Sequence changes in a minibinder against a DUF4248 domain-containing protein

The target is a DUF4248 domain-containing protein from Larkinella terrae.

Target sequence: MVTTMKKQGPGFRKKVNLFEYDPNRIAFETAYKSFGRSHRQIARQEFCKIHGIQEHTFRAKLCGVQKTYEREAQWMQLFDPYTQAMA

Starting binder sequence: PSPASRARIRELNRRLERLERELERVDERLKRARAEGASDGVIRRLEREDDRVYDQILETLRQLKAAA

Folding the sequences together gives this model.
């Protein structure tokens, strides 16, 4: 069990986001947040559907608590929710 | 967008839907194989099949981006 430092203020985390600075996570988050609010919902729903994951897992990948793989970052970078809305 | 552009986008979206269903089927087979204790060879074969389908999905997404 990881011992937390109790003296650290709100700006420090006892929770370890092991993948926070992982290039794949950064690329994934950057692509996802580039969409408008309603289009983010489309992208999130499609991502979760195709990868067989729940939304809480999606959020864990987004913040770096769980690993985002290269193919997942590539998917988000390539996904265009606007062409889906056109169809 | 031109009528030709719209037709290509519709075709690519239909292909994407087919590939997504195929990926779902491969993923279900992989999940079942793992639960049933299938051999490493069977697992690796299914993982390669999953990778191949996923690569086709990414390529289809590239084509959609170029068509838009």
């Amino acid at each position: 069990m990881v011992t937390t430092m109790k003296k650290q203020g709100p700006g420090f985390r006892k929770k370890v986001n092991l993948f926070e600075y992982d290039p794949n996570r950064i690329a994934f988050e950057t692509a996802y947040k580039s969409f408008g609010r309603s289009h983010r919902q489309i992208a999130r729903q499609e991502f979760c559907k195709i990868h067989g994951i729940q939304e809480h897992t999606f959020r864990a990948k987004l913040c770096g608590v769980q690993k985002t793989y290269e193919r997942e970052a590539q998917w988000m970078q390539l996904f265009d929710p606007y062409t889906q809305a056109m169809a | 967008p031109s009528p030709a552009s719209r037709a290509r986008i519709r075709e690519l979206n239909r292909r994407l839907e087919r590939l997504e269903r195929e990926l779902e089927r491969v993923d279900e087979r992989l999940k079942r194989a793992r639960a049933e204790g299938a051999s490493d060879g069977v697992i690796r074969r299914l993982e390669r099949e999953d990778d191949r389908v996923y690569d086709q999905i990414l390529e289809t997404l590239r084509q959609l981006k170029a068509a838009a």

All structures and outcomes described here come from computational prediction, not from experimental measurement.

1. Changing the binder's Y to W at position 54 is predicted to be severely damaging, and the starting design remains the parent sequence. Y54, on the second helix, lies against target H51, R71 and W75 and hydrogen-bonds to H51 and the R71 backbone. The variant cannot be placed reliably on the target. Tryptophan is aromatic too, but its different shape and missing hydroxyl probably suit this site poorly.

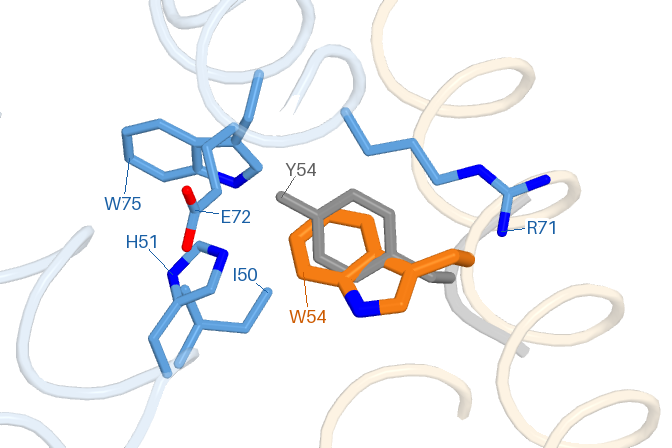
Y to W at binder position 54, with the old side chain in gray, the new one in orange, and target I50, H51, R71, E72 and W75 in blue. Throughout, dashed lines are the polar contacts of just the one model drawn; some don't hold up in repeat predictions, and the text doesn't count them.

2. A variant with E to D at position 20 and D to E at position 27, both on the first helix, comes out far behind in the prediction. E20 rests on target I50, near the like-charged E46, while D27 has no stable contact. The shorter aspartate may lose that packing while keeping the repulsion, but the variant's placement is uncertain and the two effects cannot be separated.

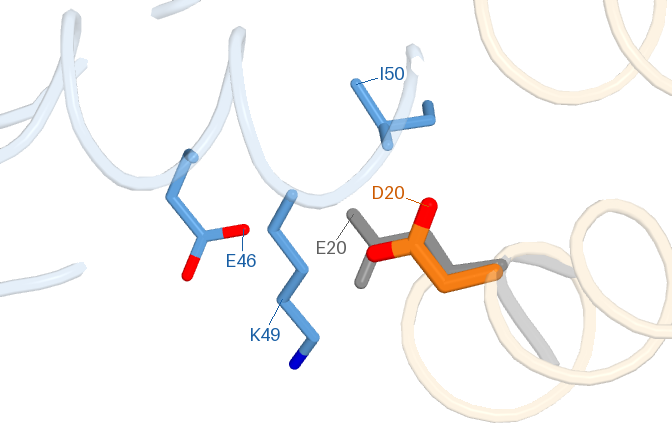
E to D at position 20, overlaid on the parent's pose, with target E46, K49 and I50.

3. With P to L at position 1 and Y to G at position 54, the predicted effect is strongly negative. P1, in the terminal loop, only grazes target M86. Glycine removes the entire side chain that meets target H51, R71 and W75, and it tends to destabilize helices. It is the likelier cause of the unresolved binding mode, although neither change is tested alone.

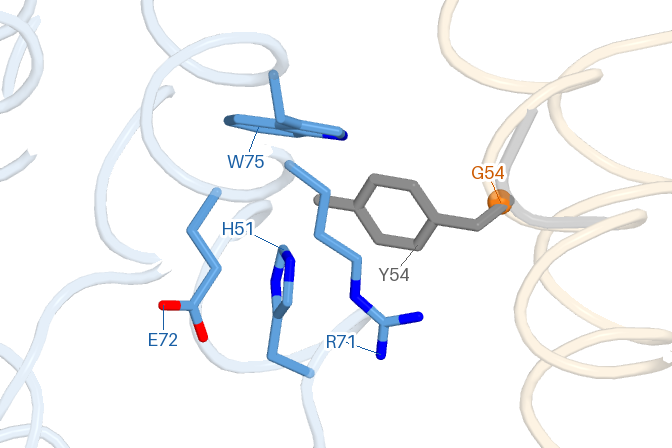
Y to G at position 54, overlaid on the parent's pose, with target H51, R71, E72 and W75.

4. The variant with L to D at position 58 is predicted to bind much more weakly. L58, a helical turn beyond Y54, sits against target Q74, W75 and L78. No dependable complex emerges with aspartate, plausibly because burying a charge on this largely nonpolar patch is costly.

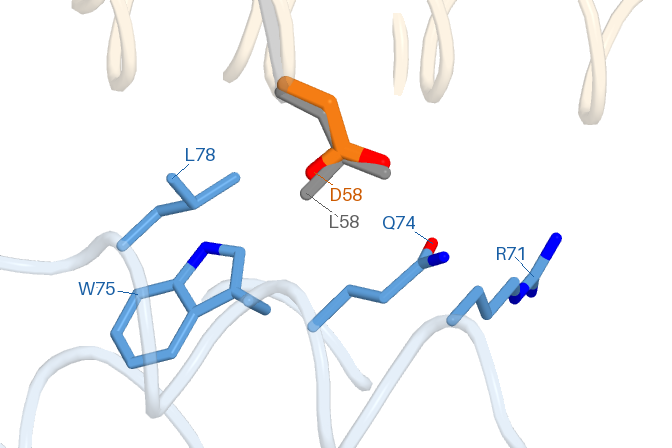
L to D at position 58, overlaid on the parent's pose, with target R71, Q74, W75 and L78.

5. L to V at position 61 is predicted to be highly damaging. L61 continues the second helix's hydrophobic stripe, touching target W75 and L78, whereas the variant has no well-defined position on the target. Valine is nonpolar but shorter and less favorable in a helix, so hydrophobicity alone appears insufficient.

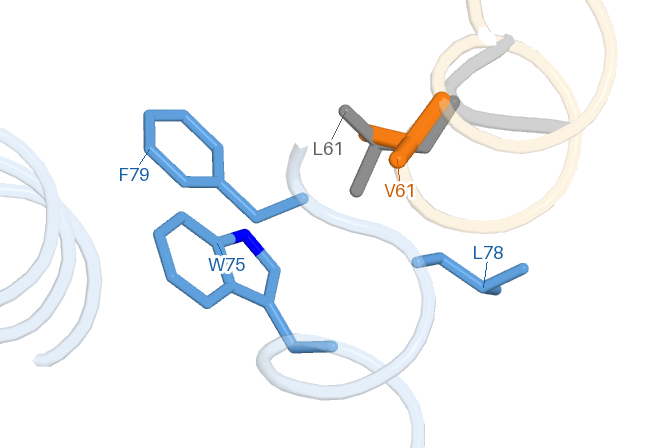
L to V at position 61, overlaid on the parent's pose, with target W75, L78 and F79.

6. Y to L at position 54 falls far behind the parent sequence in the prediction. Leucine offers neither a flat ring to set against target H51, R71 and W75 nor a group for side-chain hydrogen bonding. Either loss could explain why the variant's placement is unreliable.

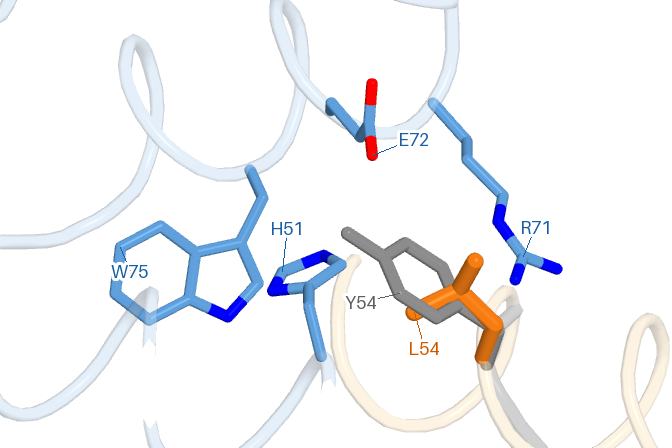
Y to L at position 54, overlaid on the parent's pose, with target H51, R71, E72 and W75.

7. For R to K at position 62, the predicted effect is sharply negative. R62, on the second helix, leans on target L78 without forming a salt bridge. Lysine keeps the charge, yet no trustworthy complex results. Arginine's broad, flat end may matter, but this contact hardly explains so large an effect.

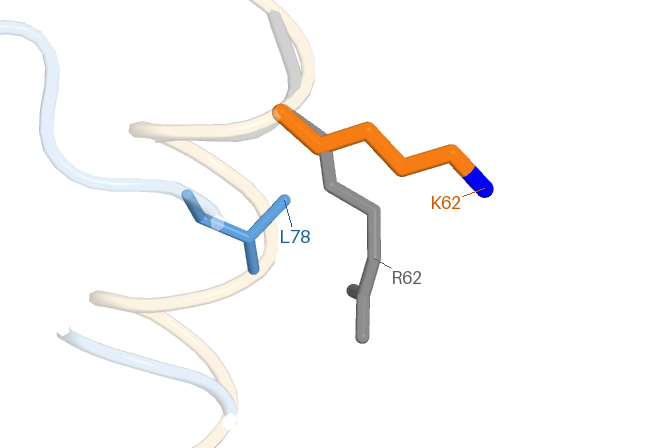
R to K at position 62, overlaid on the parent's pose, with target L78.

8. Y to M at position 54 is predicted to weaken binding greatly. Methionine is long and flexible, but it cannot reproduce tyrosine's ring or hydroxyl beside target H51 and R71, and the binding mode is uncertain. Together with the tryptophan and leucine variants, this suggests that the site needs both tyrosine's shape and its polar tip.

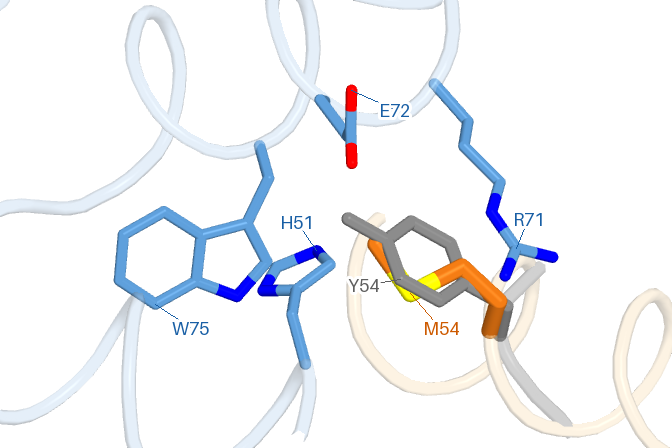
Y to M at position 54, overlaid on the parent's pose, with target H51, R71, E72 and W75.

9. Combining D to A at position 50 with R to Q at position 62 is predicted to be very damaging. Binder D50, on the second helix, forms a salt bridge with target R71 that alanine cannot make, and glutamine shortens the side chain that meets target L78. The variant lacks a reliable placement, and either change could be responsible.

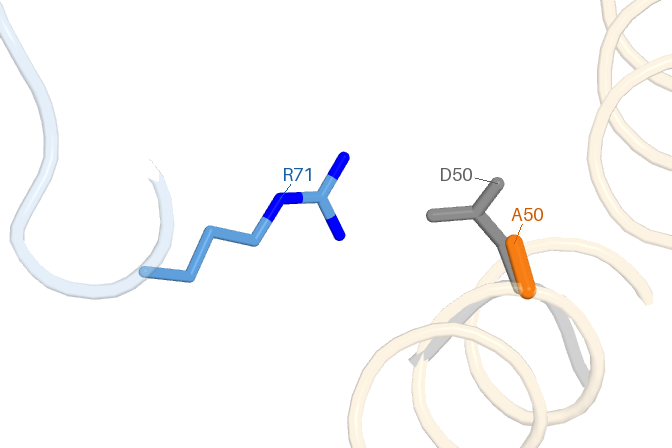
D to A at position 50, overlaid on the parent's pose, with target R71.

10. The variant carrying D to N at position 51 and Y to L at position 54 is predicted to bind far more weakly. Asparagine removes the charge through which binder D51 pairs with target R71, and no credible complex is obtained. Leucine at position 54 causes a large predicted loss alone, so the cost of the asparagine remains unknown.

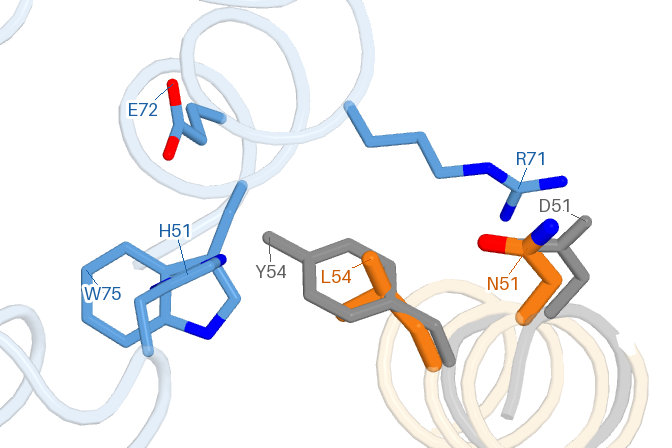
Y to L at position 54 and D to N at position 51, with target H51, R71, E72 and W75.

11. L to A at position 23 comes out far behind in the prediction. L23, on the first helix, covers target I50 along with binder E20 and I57. Alanine probably leaves a gap in this cluster, which would fit the variant's poorly defined placement.

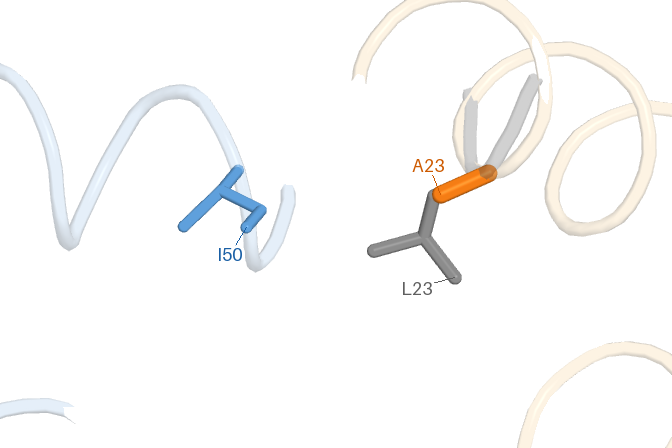
L to A at position 23, overlaid on the parent's pose, with target I50.

12. With E to I at position 20, the predicted effect is negative, and the starting design is still the parent sequence. Isoleucine removes the like charge near target E46 and could in principle pack against target I50, but no reliable complex forms. The contacts leave this unexplained, although both isoleucine and aspartate are shorter than glutamate and less favorable in a helix.

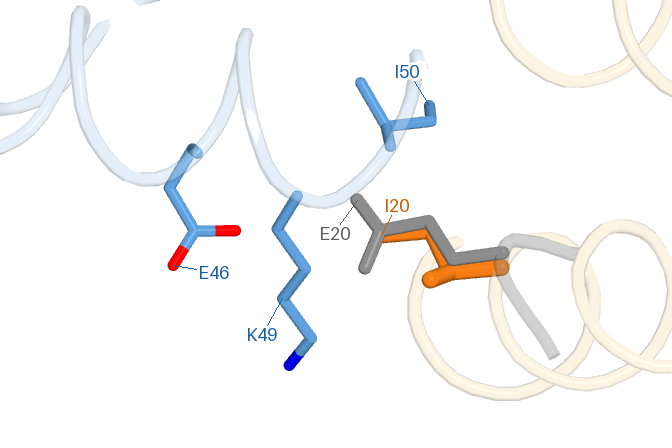
E to I at position 20, with target E46, K49 and I50.

13. L to K at position 16, together with D to R at position 27, is predicted to be strongly advantageous, and this variant becomes the parent sequence. L16 only brushes target Q84, whereas K16 hydrogen-bonds to it. R27 reaches the backbone of target I50 with a hydrogen bond, where D27 had no lasting contact. Elsewhere, binder I9 gains packing on target T83, and binder D51 adds packing and a backbone hydrogen bond with target R71, while binder D50 loses its salt bridge. Long hydrogen-bond donors seem to suit these first-helix sites, but neither change can be credited alone.

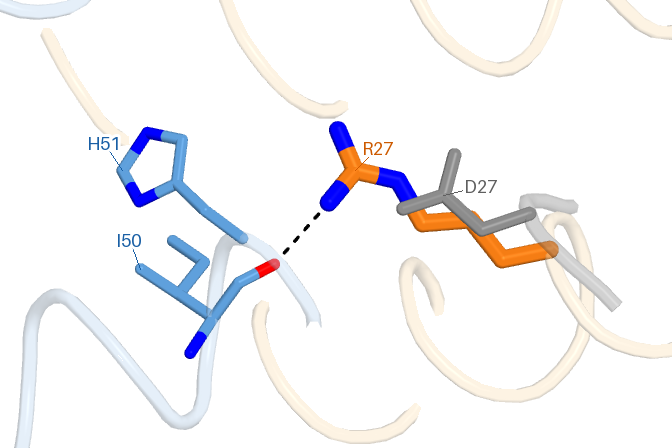
D to R at position 27, with target I50 and H51.

14. E to Q at position 11 is predicted to be tolerated, with essentially no effect, and is not carried forward. Neither side chain at this first-helix position makes a persistent target contact, which probably explains why losing the charge matters so little.

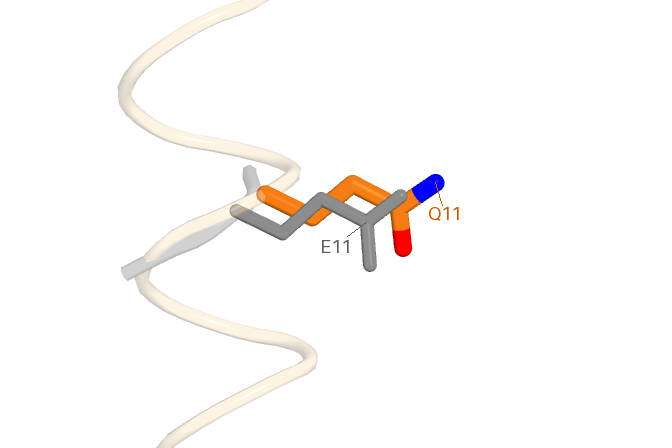
E to Q at position 11, with no target residue near enough to draw.

15. R to E at position 6 comes out about level in the prediction, leaving the parent sequence unchanged. Both residues lie against target M86 from the start of the first helix. The contact survives charge reversal, suggesting that it relies on the nonpolar stem the two side chains share.

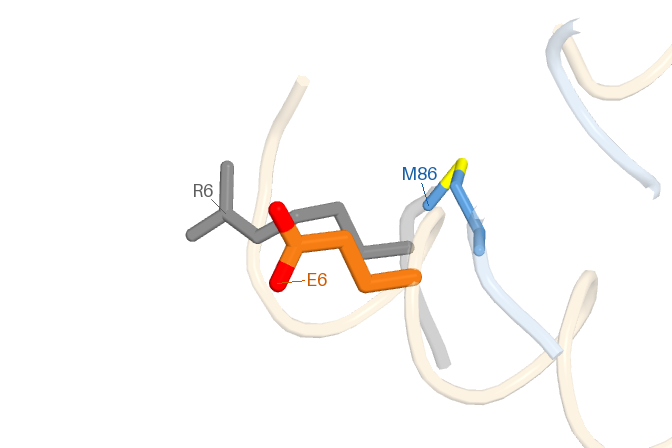
R to E at position 6, with target M86.

16. The variant with R to M at position 27 is predicted to bind more tightly and becomes the parent sequence. The hydrogen bond to the backbone of target I50 gives way to packing against target H51, whose ring may suit a flexible, nonpolar neighbor. Binder E20 regains contact with target I50. Around target R71, binder D50 recovers its salt bridge, D55 loses one, and D51 loses its added packing and backbone hydrogen bond. These shifts may also contribute.

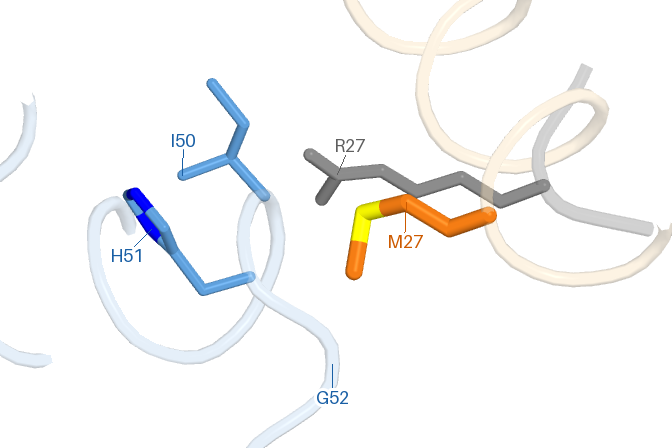
R to M at position 27, with target I50, H51 and G52.

17. D to W at position 50 is predicted to be damaging and is not retained. Tryptophan gives up the salt bridge to target R71 and finds no stable contact of its own. Binder D51 gains packing on R71 and D55 pairs with it, but binder M27 loses contact with target H51. Both losses may matter, since variant 13 comes out ahead in the prediction even without the D50 salt bridge.

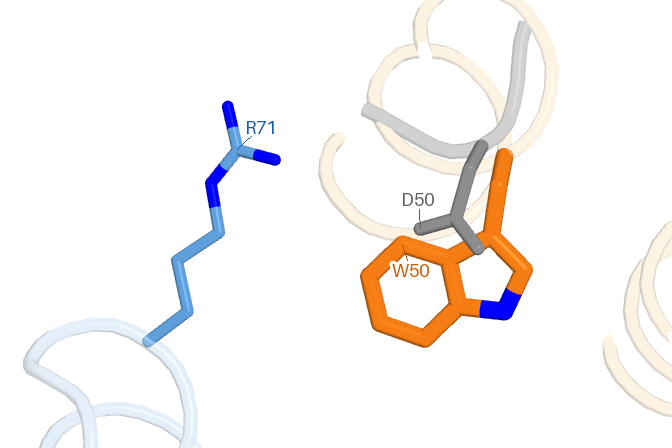
D to W at position 50, with target R71.

The best design overall is variant 16, which carries L to K at position 16 and D to M at position 27 relative to the start. It is predicted to bind much more tightly than the starting design, with a confidently modelled interface.

Final binder sequence: PSPASRARIRELNRRKERLERELERVMERLKRARAEGASDGVIRRLEREDDRVYDQILETLRQLKAAA

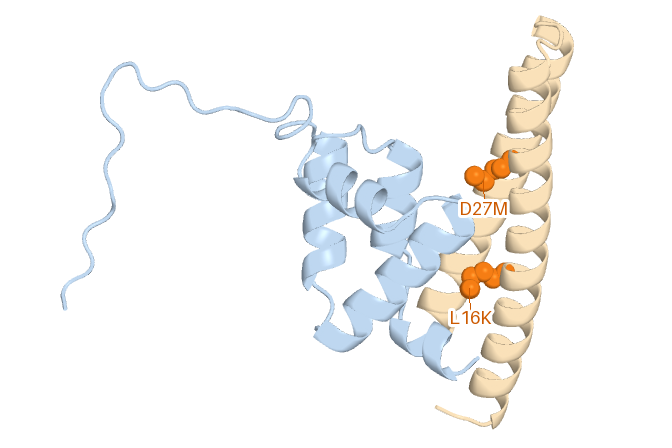
The final complex, with the target in pale blue, the binder in pale orange and the side chains that differ from the start as orange spheres.

The predictions favor a binder whose second helix presents tyrosine at position 54 to target H51, R71 and W75, leucines at 58 and 61 to target W75 and L78, and arginine at 62 to target L78. Acidic residues at binder positions 50 and 51 complement target R71, although the need for D51 is not tested alone. On the first helix, they favor leucine at 23 and glutamate at 20 against target I50, and methionine at 27 against target H51. Lysine at 16 supplies a hydrogen bond to target Q84, though its separate contribution is unknown. Binder positions 6 and 11 tolerate the charge changes tried. The predictions argue against replacing Y54, placing an acid at 58, shortening the leucines at 23 or 61, and introducing isoleucine at 20, lysine at 62 or tryptophan at 50.